# Designing an antibody Fv against a DUF600 domain-containing protein

The target is a DUF600 domain-containing protein from Actinomycetes: MSENVTAELIRALVDHMGGPVVDWDGWESLAMILEFPGGEFNEAHGFLYSPDGTISAVASDSGAVRPAVDAYTDSHYQPGEARPVQVLVQFDRGSGKYTVSIEDADETRWKMTPRNRNEFRDGLRPRFD

The starting Fv, with its heavy chain (HC) and light chain (LC) each numbered sequentially: VH: QVQLQESGPGLVKPSETLSLTCTVSGFSLRNSFPHWVRQAPGKGLEWLGVIFSSGYTFYNTPFTSRLTISVDTSKNQFSLKLSSVTAADTAVYYCAREDFKSDYHWGQGTLVTVSS VL: EIVLTQSPDFQSVTPKEKVTITCRASQSVRYSLHWYQQKPDQSPKLLIKHASELDSGIPSRFSGSGSGTDFTLTINSLEAEDAATYYCQQHYSDTGTFGQGTKLEIK

The predicted pose of the binder on its target:
């Protein structure tokens, strides 16, 4: 059950990605941060990582991915239970490996600032054995 | 209906900072890619930069040292600051919104003149 | 760093004629090329997206073709209101750079 909803979430995020400058053919892995201000999902943004070192900034269409996001949180939380504040999805499309990390309290755990831009981008790179 | 409107001073002195705001309606800045473009009198269009709702930016290379684009999603506004301006920065400045279908919606533009 | 070069820079045209404008990219942009129309004192208006897809509400006399490095905007049976400056823009890599523009004037 939860494995199926996680796979559907990743597919939705990938299928509805956009951005002005993206290596659509060459990317291998992604890191996508889902934001839940006030407990409601409102945006998905992150990066694609290519083997040649290219890093592309991306977002996913929040309206298009919301059904999959809701299915994911509904499978992990009871009705009325507080939802997360951020969720990090990391995925490697070549190996099929993924990690989903949930933050329930700190809205700033995965928050980019002008001072941390490069460390933020590089630090989210998926690392699977 | 998607609308964008530029606002800010029409006259800026040389060496000072040019500052503009784009106020948007009919769409969410969280689900779009805001751009700034300018056009000097009698010249072609010149792309300046784009910002994601996350704060991530891309700037056109000649402007990387002088340009700052920012977004305030709570006010449905995004802004441009261009430091150390000269007469060469006199132009009509347009804000524009790119959606996930690569469709653009443009503001009406605002003329900024750099003069003593 | 992709440079777009349009041709011609300027053309004087008669209504009802077929008009062709070209855009050449310094490296392949595949199909990621858009065409805009800009009339005096107006914002640019999208005509063609992804080399050949007519934007909603644009008259069918406009068409686009090409891929890679060579692109064409065609106006079949020019109308007087088509007098404007036309720009190509690439969205393949880097930043959305524009061509230098092609000005069409009537007669």
């Amino acid at each position: 059950m939860s494995e199926n909803v996680t796979a559907e979430l990743i597919r939705a995020l990938v299928d509805h990605m956009g951005g002005p400058v993206v290596d659509w053919d060459g990317w291998e892995s992604l890191a996508m941060i889902l934001e839940f201000p006030g407990g409601e999902f409102n945006e998905a943004h992150g990066f694609l990582y290519s083997p040649d070192g290219t890093i592309s900034a991306v977002a996913s269409d929040s309206g298009a991915v919301r059904p999959a996001v809701d299915a994911y949180t509904d499978s992990h939380y009871q009705p009325g239970e507080a939802r997360p504040v951020q969720v990090l999805v990391q995925f490697d499309r070549g190996s099929g490996k993924y990690t989903v990390s949930i933050e329930d309290a700190d809205e700033t755990r995965w928050k980019m600032t002008p001072r941390n831009r490069n460390e933020f981008r590089d630090g989210l790179r998926p690392r699977f054995d | 209906q998607v609308q964008l409107q530029e606002s800010g001073p029409g006259l800026v002195k040389p060496s000072e900072t040019l500052s503009l705001t784009c106020t948007v309606s009919g769409f969410s800045l969280r689900n779009s890619f805001p751009h700034w473009v300018r056009q000097a009198p009698g010249k072609g269009l010149e792309w300046l930069g784009v910002i994601f709702s996350s704060g991530y930016t891309f700037y056109n290379t000649p402007f990387t040292s002088r340009l700052t684009i920012s977004v305030d999603t709570s006010k449905n506004q995004f802004s441009l600051k261009l430091s150390s301006v000269t007469a060469a920065d006199t132009a009509v400045y347009y804000c524009a919104r790119e959606d996930f279908k690569s469709d653009y919606h443009w503001g009406q533009g605002t003329l900024v003149t750099v003069s003593s | 760093e992709i440079v777009l070069t349009q041709s011609p820079d300027f053309q004087s045209v008669t209504p009802k004629e077929k008009v062709t404008i070209t855009c050449r990219a310094s490296q392949s942009v595949r199909y990621s090329l858009h065409w805009y129309q800009q009339k005096p004192d107006q914002s640019p208006k999208l005509l063609i997206k992804h080399a050949s897809e007519l934007d909603s509400g644009i008259p069918s006399r406009f068409s686009g073709s090409g891929s890679g490095t060579d692109f064409t905007l065609t106006i079949n049976s020019l109308e007087a209101e088509d007098a404007a400056t036309y720009y190509c823009q690439q969205h393949y890599s880097d930043t959305g750079t524009f061509g230098q523009g092609t000005k069409l004037e009537i007669k």

All structures and outcomes here come from computation rather than measurement.

## Trial 1: HC Val50Pro

HC Val50, in CDR-H2, rests against target Pro20. Is HC Val50Pro predicted to outperform the starting design?

It is, and it becomes the working design. Proline keeps the Pro20 contact and framework residue HC Trp47 now meets target Val21, although contacts with target Asn42, Ala57 and Arg117 are lost elsewhere. The compact ring may let the target's Pro20–Val21 loop settle closer.

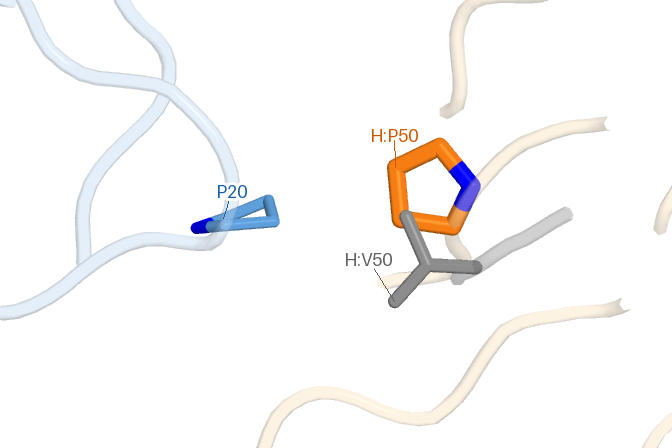
HC Val50Pro beside target Pro20, with the old side chain gray, the new one orange and the target blue. The close-ups each come from a single predicted structure, whose polar contacts are dashed; the text counts only contacts that most of the models share.

## Trial 2: HC Tyr56Trp and HC Phe100Tyr

HC Tyr56 touches target Phe47, Ala57, Met112 and Arg117 and hydrogen-bonds to Arg121. HC Phe100, in CDR-H3, covers target Met17, Gly18 and Ala59 through Asp61. How would predicted binding shift with HC Tyr56Trp and HC Phe100Tyr?

It would weaken sharply. Trp56 loses the Arg121 bond, while Tyr100 bonds to the Asp61 backbone but leaves Ala59 and Ser60. Either larger side chain could fit poorly; this trial cannot separate them.

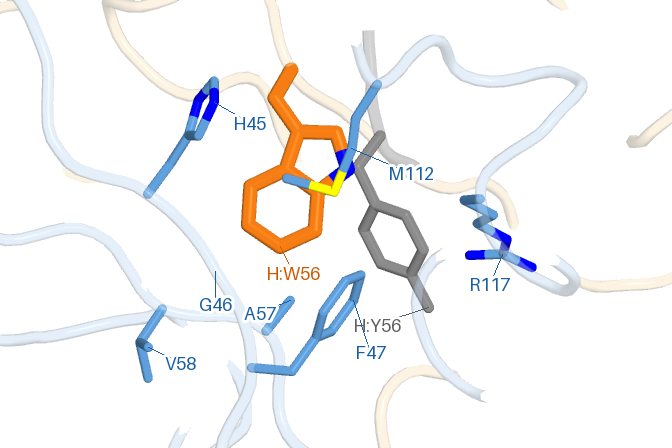
HC Tyr56Trp among target His45, Phe47, Ala57, Met112 and Arg117.

## Trial 3: HC Gly55Ile and HC Phe100Arg

HC Gly55 grazes target Met112, and HC Phe100 lies between target Met17 and Asp61. True or false: HC Gly55Ile with HC Phe100Arg changes predicted binding very little?

False; it deteriorates greatly. No reliable pose emerges, so contacts cannot explain why. Losing either glycine's backbone freedom or the nonpolar ring could be responsible.

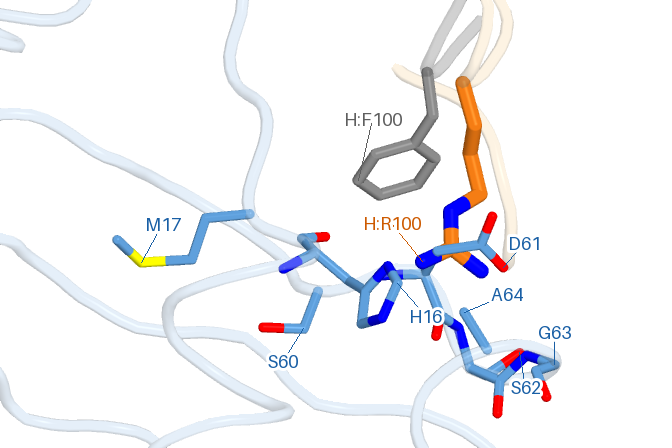
HC Phe100Arg, laid onto the working design's pose, near target Met17, Ser60 and Asp61.

## Trial 4: HC Arg30Lys

HC Arg30, in CDR-H1, only brushes target Asn42 and Glu43. Does HC Arg30Lys do anything to modelled binding?

Not really, so it is not kept. Lysine hydrogen-bonds to Asn42, and LC Tyr92 to target Asp52. The charge is unchanged, and the new bonds may simply replace bonds to water.

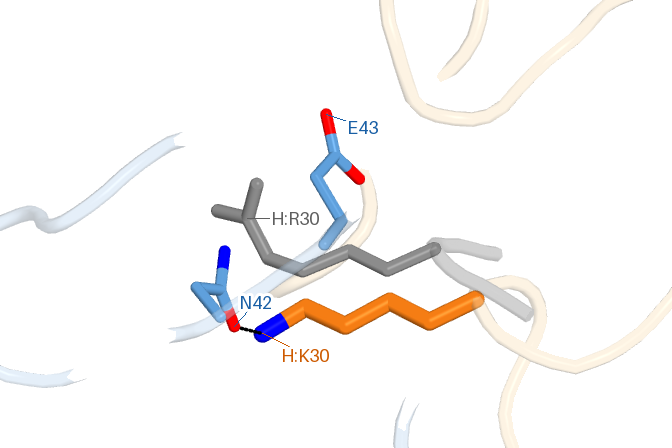
HC Arg30Lys beside target Asn42 and Glu43.

## Trial 5: HC Phe52Val

HC Phe52, in CDR-H2, spans target Pro20 and the strand residues Ala57, Val58 and Ala59. Can you tell whether HC Phe52Val affects binding?

It seems to: predicted binding is much weaker. Valine keeps only Pro20 and is probably too short to bridge loop and strand.

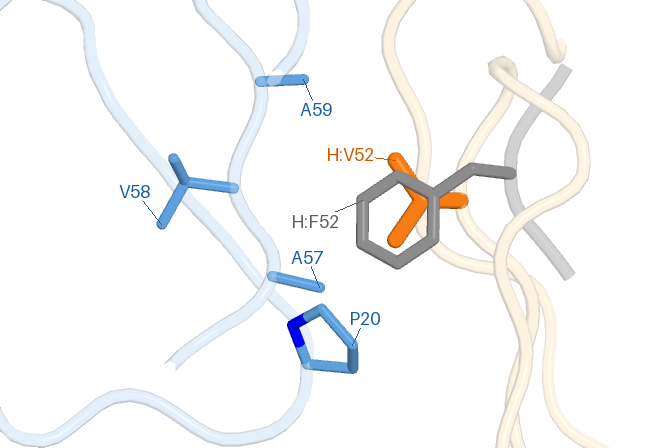
HC Phe52Val with target Pro20, Ala57, Val58 and Ala59.

## Trial 6: HC Arg30Lys and HC Phe52Met

HC Arg30 skims target Asn42 and Glu43, while HC Phe52 bridges target Pro20 and Ala57 through Ala59. Is it fair to expect HC Arg30Lys with HC Phe52Met to outperform the working design?

No; the prediction is on par, and neither is kept. Lysine again bonds to Asn42, and methionine holds Pro20, Ala57 and Val58. Since lysine alone is neutral, methionine appears long and flexible enough to stand in for the ring.

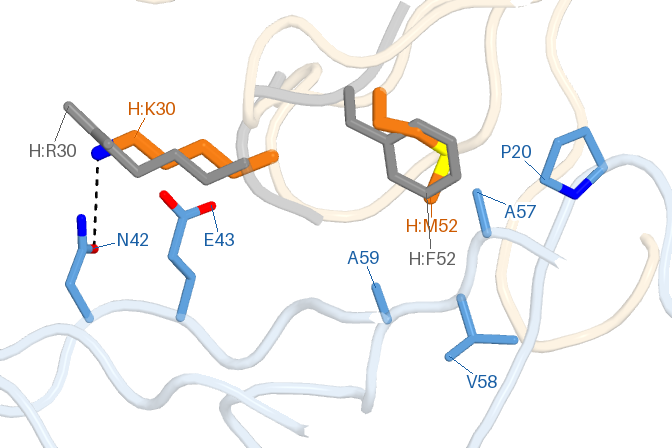
HC Phe52Met and HC Arg30Lys with target Pro20, Asn42, Glu43 and Ala57 through Ala59.

## Trial 7: HC Phe33Ile

HC Phe33, in CDR-H1, lies over target Gly18, Gly19, Pro20 and Ala59. How would binding shift with HC Phe33Ile?

It is predicted to fall steeply. Isoleucine retains Gly19 and Pro20 but loses Gly18 and Ala59. Glycines leave their backbone exposed, and a flat ring probably covers it better than a branched chain.

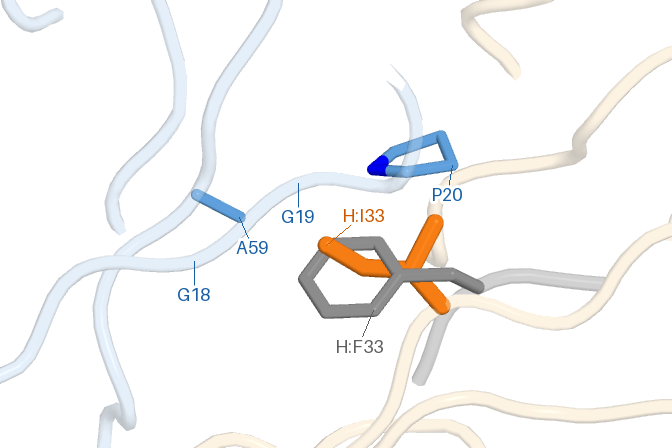
HC Phe33Ile with target Gly18, Gly19, Pro20 and Ala59.

## Trial 8: HC Arg30Lys and HC Ser54Asn

HC Arg30 sits at the edge of target Asn42 and Glu43, and HC Ser54 touches target His45. True or false: HC Arg30Lys with HC Ser54Asn leaves predicted binding much as it is?

False; it improves, and both mutations join the working design. Lys30 bonds to Asn42 and leans on Glu43. Asn54 stays against His45, which also gains packing from HC Phe52 and a hydrogen bond from HC Ser53. Lysine alone is neutral, so asparagine probably makes the difference, perhaps with lysine's help.

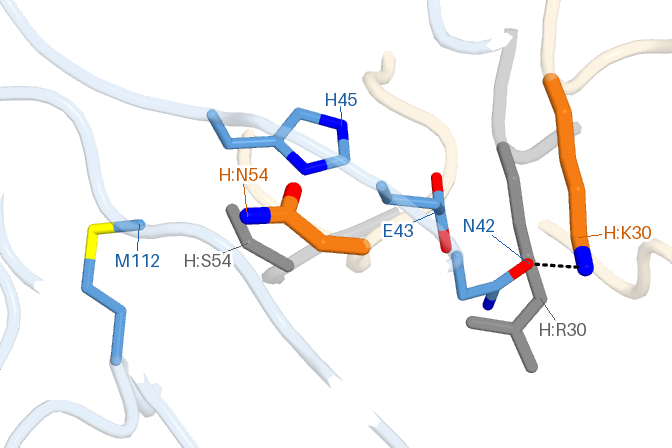
HC Ser54Asn and HC Arg30Lys with target Asn42, Glu43, His45 and Met112.

## Trial 9: HC Phe58Leu and LC Tyr92Phe

HC Phe58 contacts target Val21, while LC Tyr92, in CDR-L3, touches target Asp23 and hydrogen-bonds to Asp52. Do HC Phe58Leu and LC Tyr92Phe together do anything to binding?

Yes, they are predicted to weaken it greatly. Leucine scarcely reaches Val21, and Phe92 touches target Asp23 and Thr54 but has no hydroxyl for Asp52. Either loss could matter.

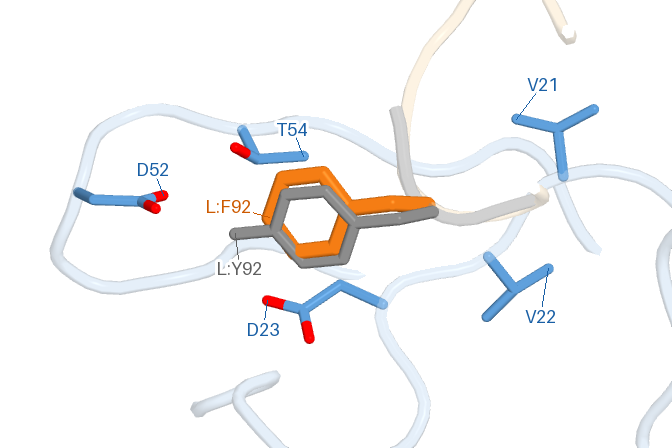
LC Tyr92Phe near target Val21, Asp23, Asp52 and Thr54.

## Trial 10: HC Glu98Gln

HC Glu98, in CDR-H3, makes glancing contact with target Gly19 and Pro20. Is HC Glu98Gln predicted to beat the working design?

No; they are about level, and glutamate stays. Glutamine's amide hydrogen-bonds to the Gly19 backbone, but this apparently brings little net benefit.

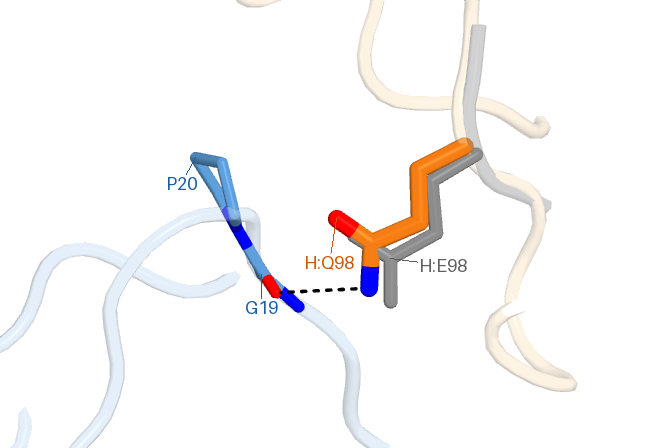
HC Glu98Gln beside target Gly19 and Pro20.

## Trial 11: HC Phe52Leu and LC Ser32Ala

HC Phe52 now touches target Pro20, His45 and Ala57 through Ala59. LC Ser32, in CDR-L1, hydrogen-bonds to the backbone of target Val22. How would modelled binding respond to HC Phe52Leu with LC Ser32Ala?

It would weaken. Leucine loses Ala59, and alanine cannot make the Val22 bond. Methionine also gives up Ala59 without apparent cost, so leucine's branched shape or the missing bond is a likelier cause.

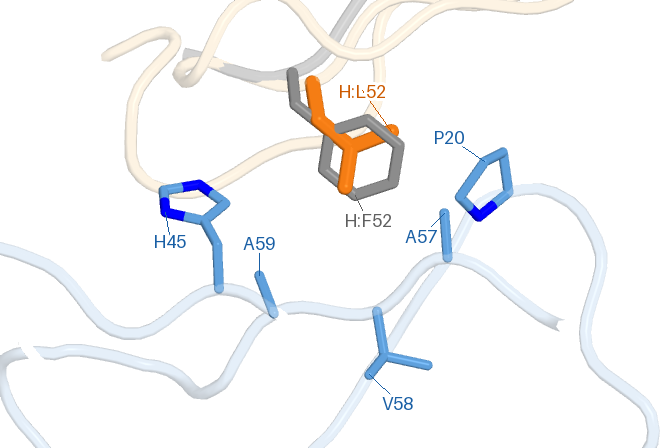
HC Phe52Leu with target Pro20, His45 and Ala57 through Ala59.

## Trial 12: HC Pro50Val and HC Phe52Leu

HC Pro50 and HC Phe52 share target Pro20, and the phenyl ring also reaches target His45 and Ala57 through Ala59. True or false: HC Pro50Val with HC Phe52Leu hardly alters predicted binding?

False; it deteriorates. Both keep Pro20, but leucine misses His45 and Ala59, and HC Trp47 leaves target Val21. Undoing the first trial's mutation probably contributes, while leucine's share remains uncertain.

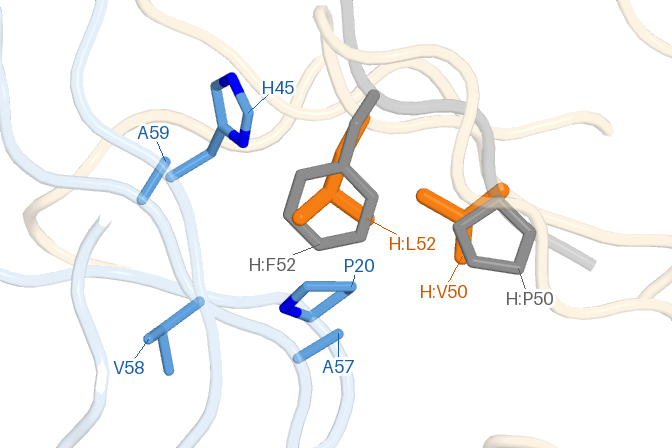
HC Phe52Leu and HC Pro50Val with target Pro20, His45 and Ala57 through Ala59.

## Trial 13: HC Phe58Leu

HC Phe58, in CDR-H2, sits against target Val21. Does HC Phe58Leu do anything on its own?

Yes, predicted binding drops sharply. Leucine makes no lasting target contact, and HC Phe52 slips off target Ala59, suggesting that the ring's reach helps seat this region. This mutation could account for the result of trial 9, leaving the effect of LC Tyr92Phe unknown.

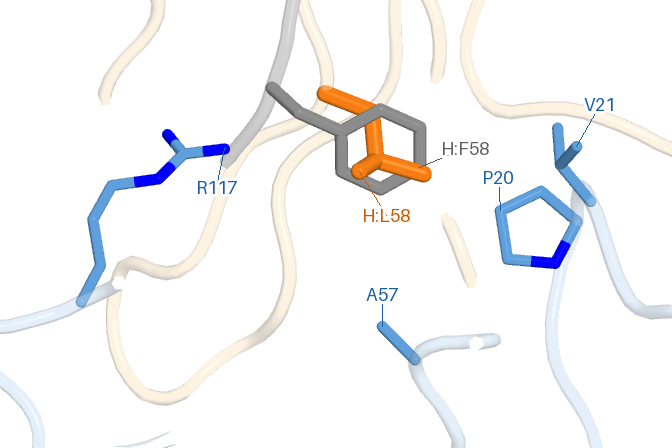
HC Phe58Leu near target Pro20, Val21, Ala57 and Arg117.

## Trial 14: HC Leu29Ile

HC Leu29, in CDR-H1, has no consistent contact with the target. Can you tell whether HC Leu29Ile affects binding?

It seems to: computed binding weakens. Isoleucine also stays clear of the target, so contacts offer no explanation. Its different branching might disturb the packing beneath the loop.

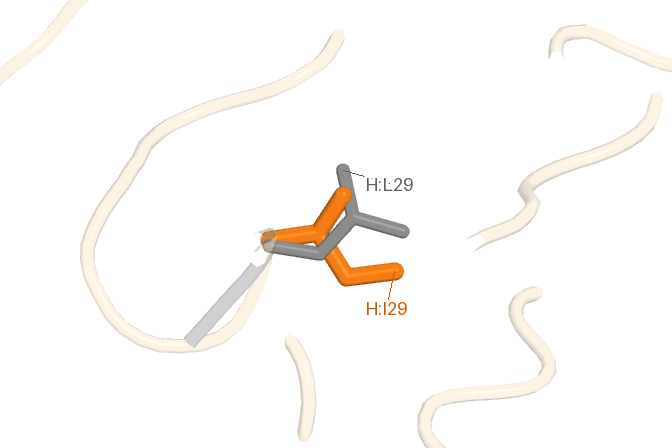
HC Leu29Ile, with no target residue close enough to be drawn.

## Trial 15: LC Ser32Ile

LC Ser32 offers its hydroxyl to the backbone of target Val22. Should we expect LC Ser32Ile to outperform the working design?

No; it is predicted to underperform. Isoleucine meets target Trp24, and LC Arg30 gains a salt bridge to target Asp25, but the Val22 bond disappears. A small polar side chain seems to suit this spot better than hydrophobic bulk.

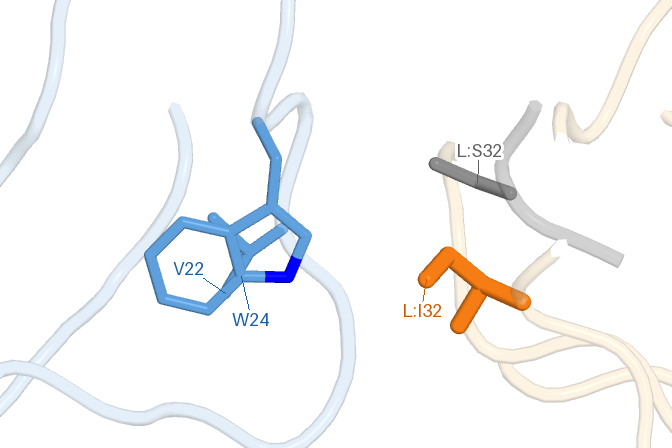
LC Ser32Ile beside target Val22 and Trp24.

## Trial 16: HC Phe100Tyr

HC Phe100 nestles among target Met17, Gly18, Ala59, Ser60 and Asp61. How would predicted binding shift with HC Phe100Tyr alone?

It would weaken greatly. The pose is too uncertain to read contacts from, though the site may lack room for a hydroxyl. This mutation could explain trial 2, so HC Tyr56Trp cannot be judged separately.

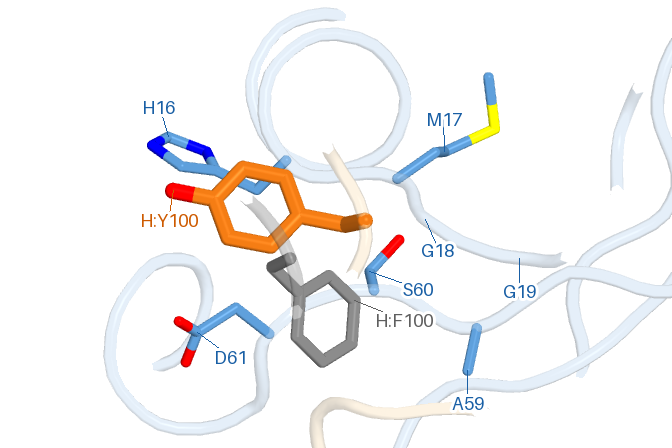
HC Phe100Tyr near target Met17, Gly18 and Ala59 through Asp61.

## Trial 17: HC Pro50Met

HC Pro50 lies against target Pro20. True or false: HC Pro50Met makes little difference to modelled binding?

False; it deteriorates badly. Methionine still touches Pro20, but HC Phe33 loses that contact, HC Trp47 loses target Val21, and HC Lys30 loses target Glu43. The longer chain probably displaces the target loop, and new polar contacts elsewhere do not seem to compensate.

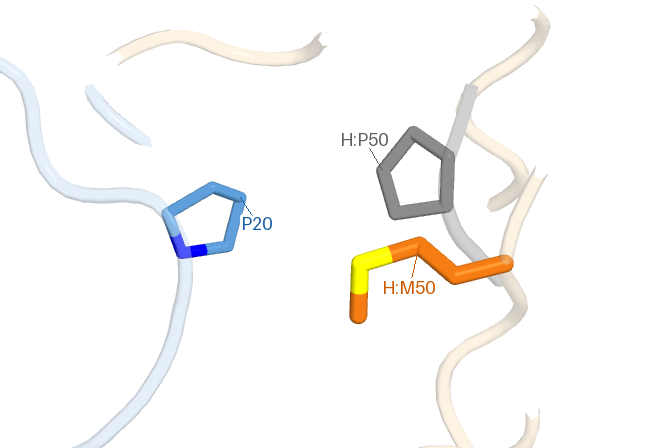
HC Pro50Met beside target Pro20.

## What this target wants from a binder

The best design carries HC Arg30Lys, HC Val50Pro and HC Ser54Asn, and is predicted to bind far better than the start: VH: QVQLQESGPGLVKPSETLSLTCTVSGFSLKNSFPHWVRQAPGKGLEWLGPIFSNGYTFYNTPFTSRLTISVDTSKNQFSLKLSSVTAADTAVYYCAREDFKSDYHWGQGTLVTVSS VL: EIVLTQSPDFQSVTPKEKVTITCRASQSVRYSLHWYQQKPDQSPKLLIKHASELDSGIPSRFSGSGSGTDFTLTINSLEAEDAATYYCQQHYSDTGTFGQGTKLEIK

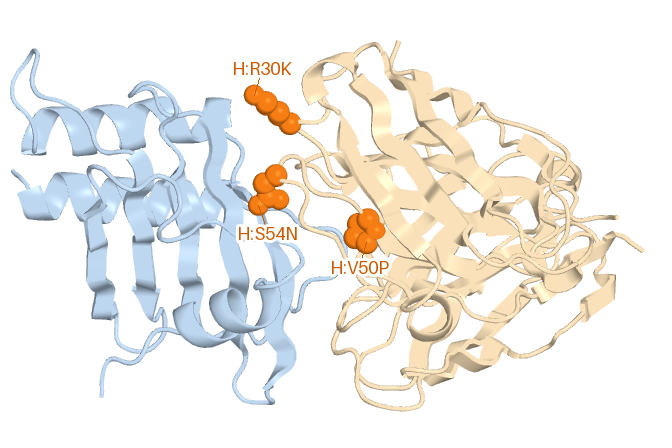
The final complex, with the target pale blue, the binder pale orange and the mutated side chains as orange spheres.

The predictions favor nonpolar rings around the target's Met17–Val21 loop and Ala57–Ser60 strand. Phenylalanine is preferred at HC 33, 58 and 100, while HC 52 needs the reach of phenylalanine or methionine. Compact proline fares best at HC 50, where it appears to let HC Trp47 meet target Val21.

Around this core, they favor HC Lys30 paired with HC Asn54, facing target Asn42, Glu43 and His45, and a small hydrogen-bonding serine at LC 32 for the target's Val22 backbone.

They disfavor replacing the core rings with branched aliphatic side chains, adding a hydroxyl at HC 100, lengthening HC 50, or swapping HC Leu29 for isoleucine. An extra hydrogen bond alone, as at HC 30 or HC 98, need not improve predicted binding.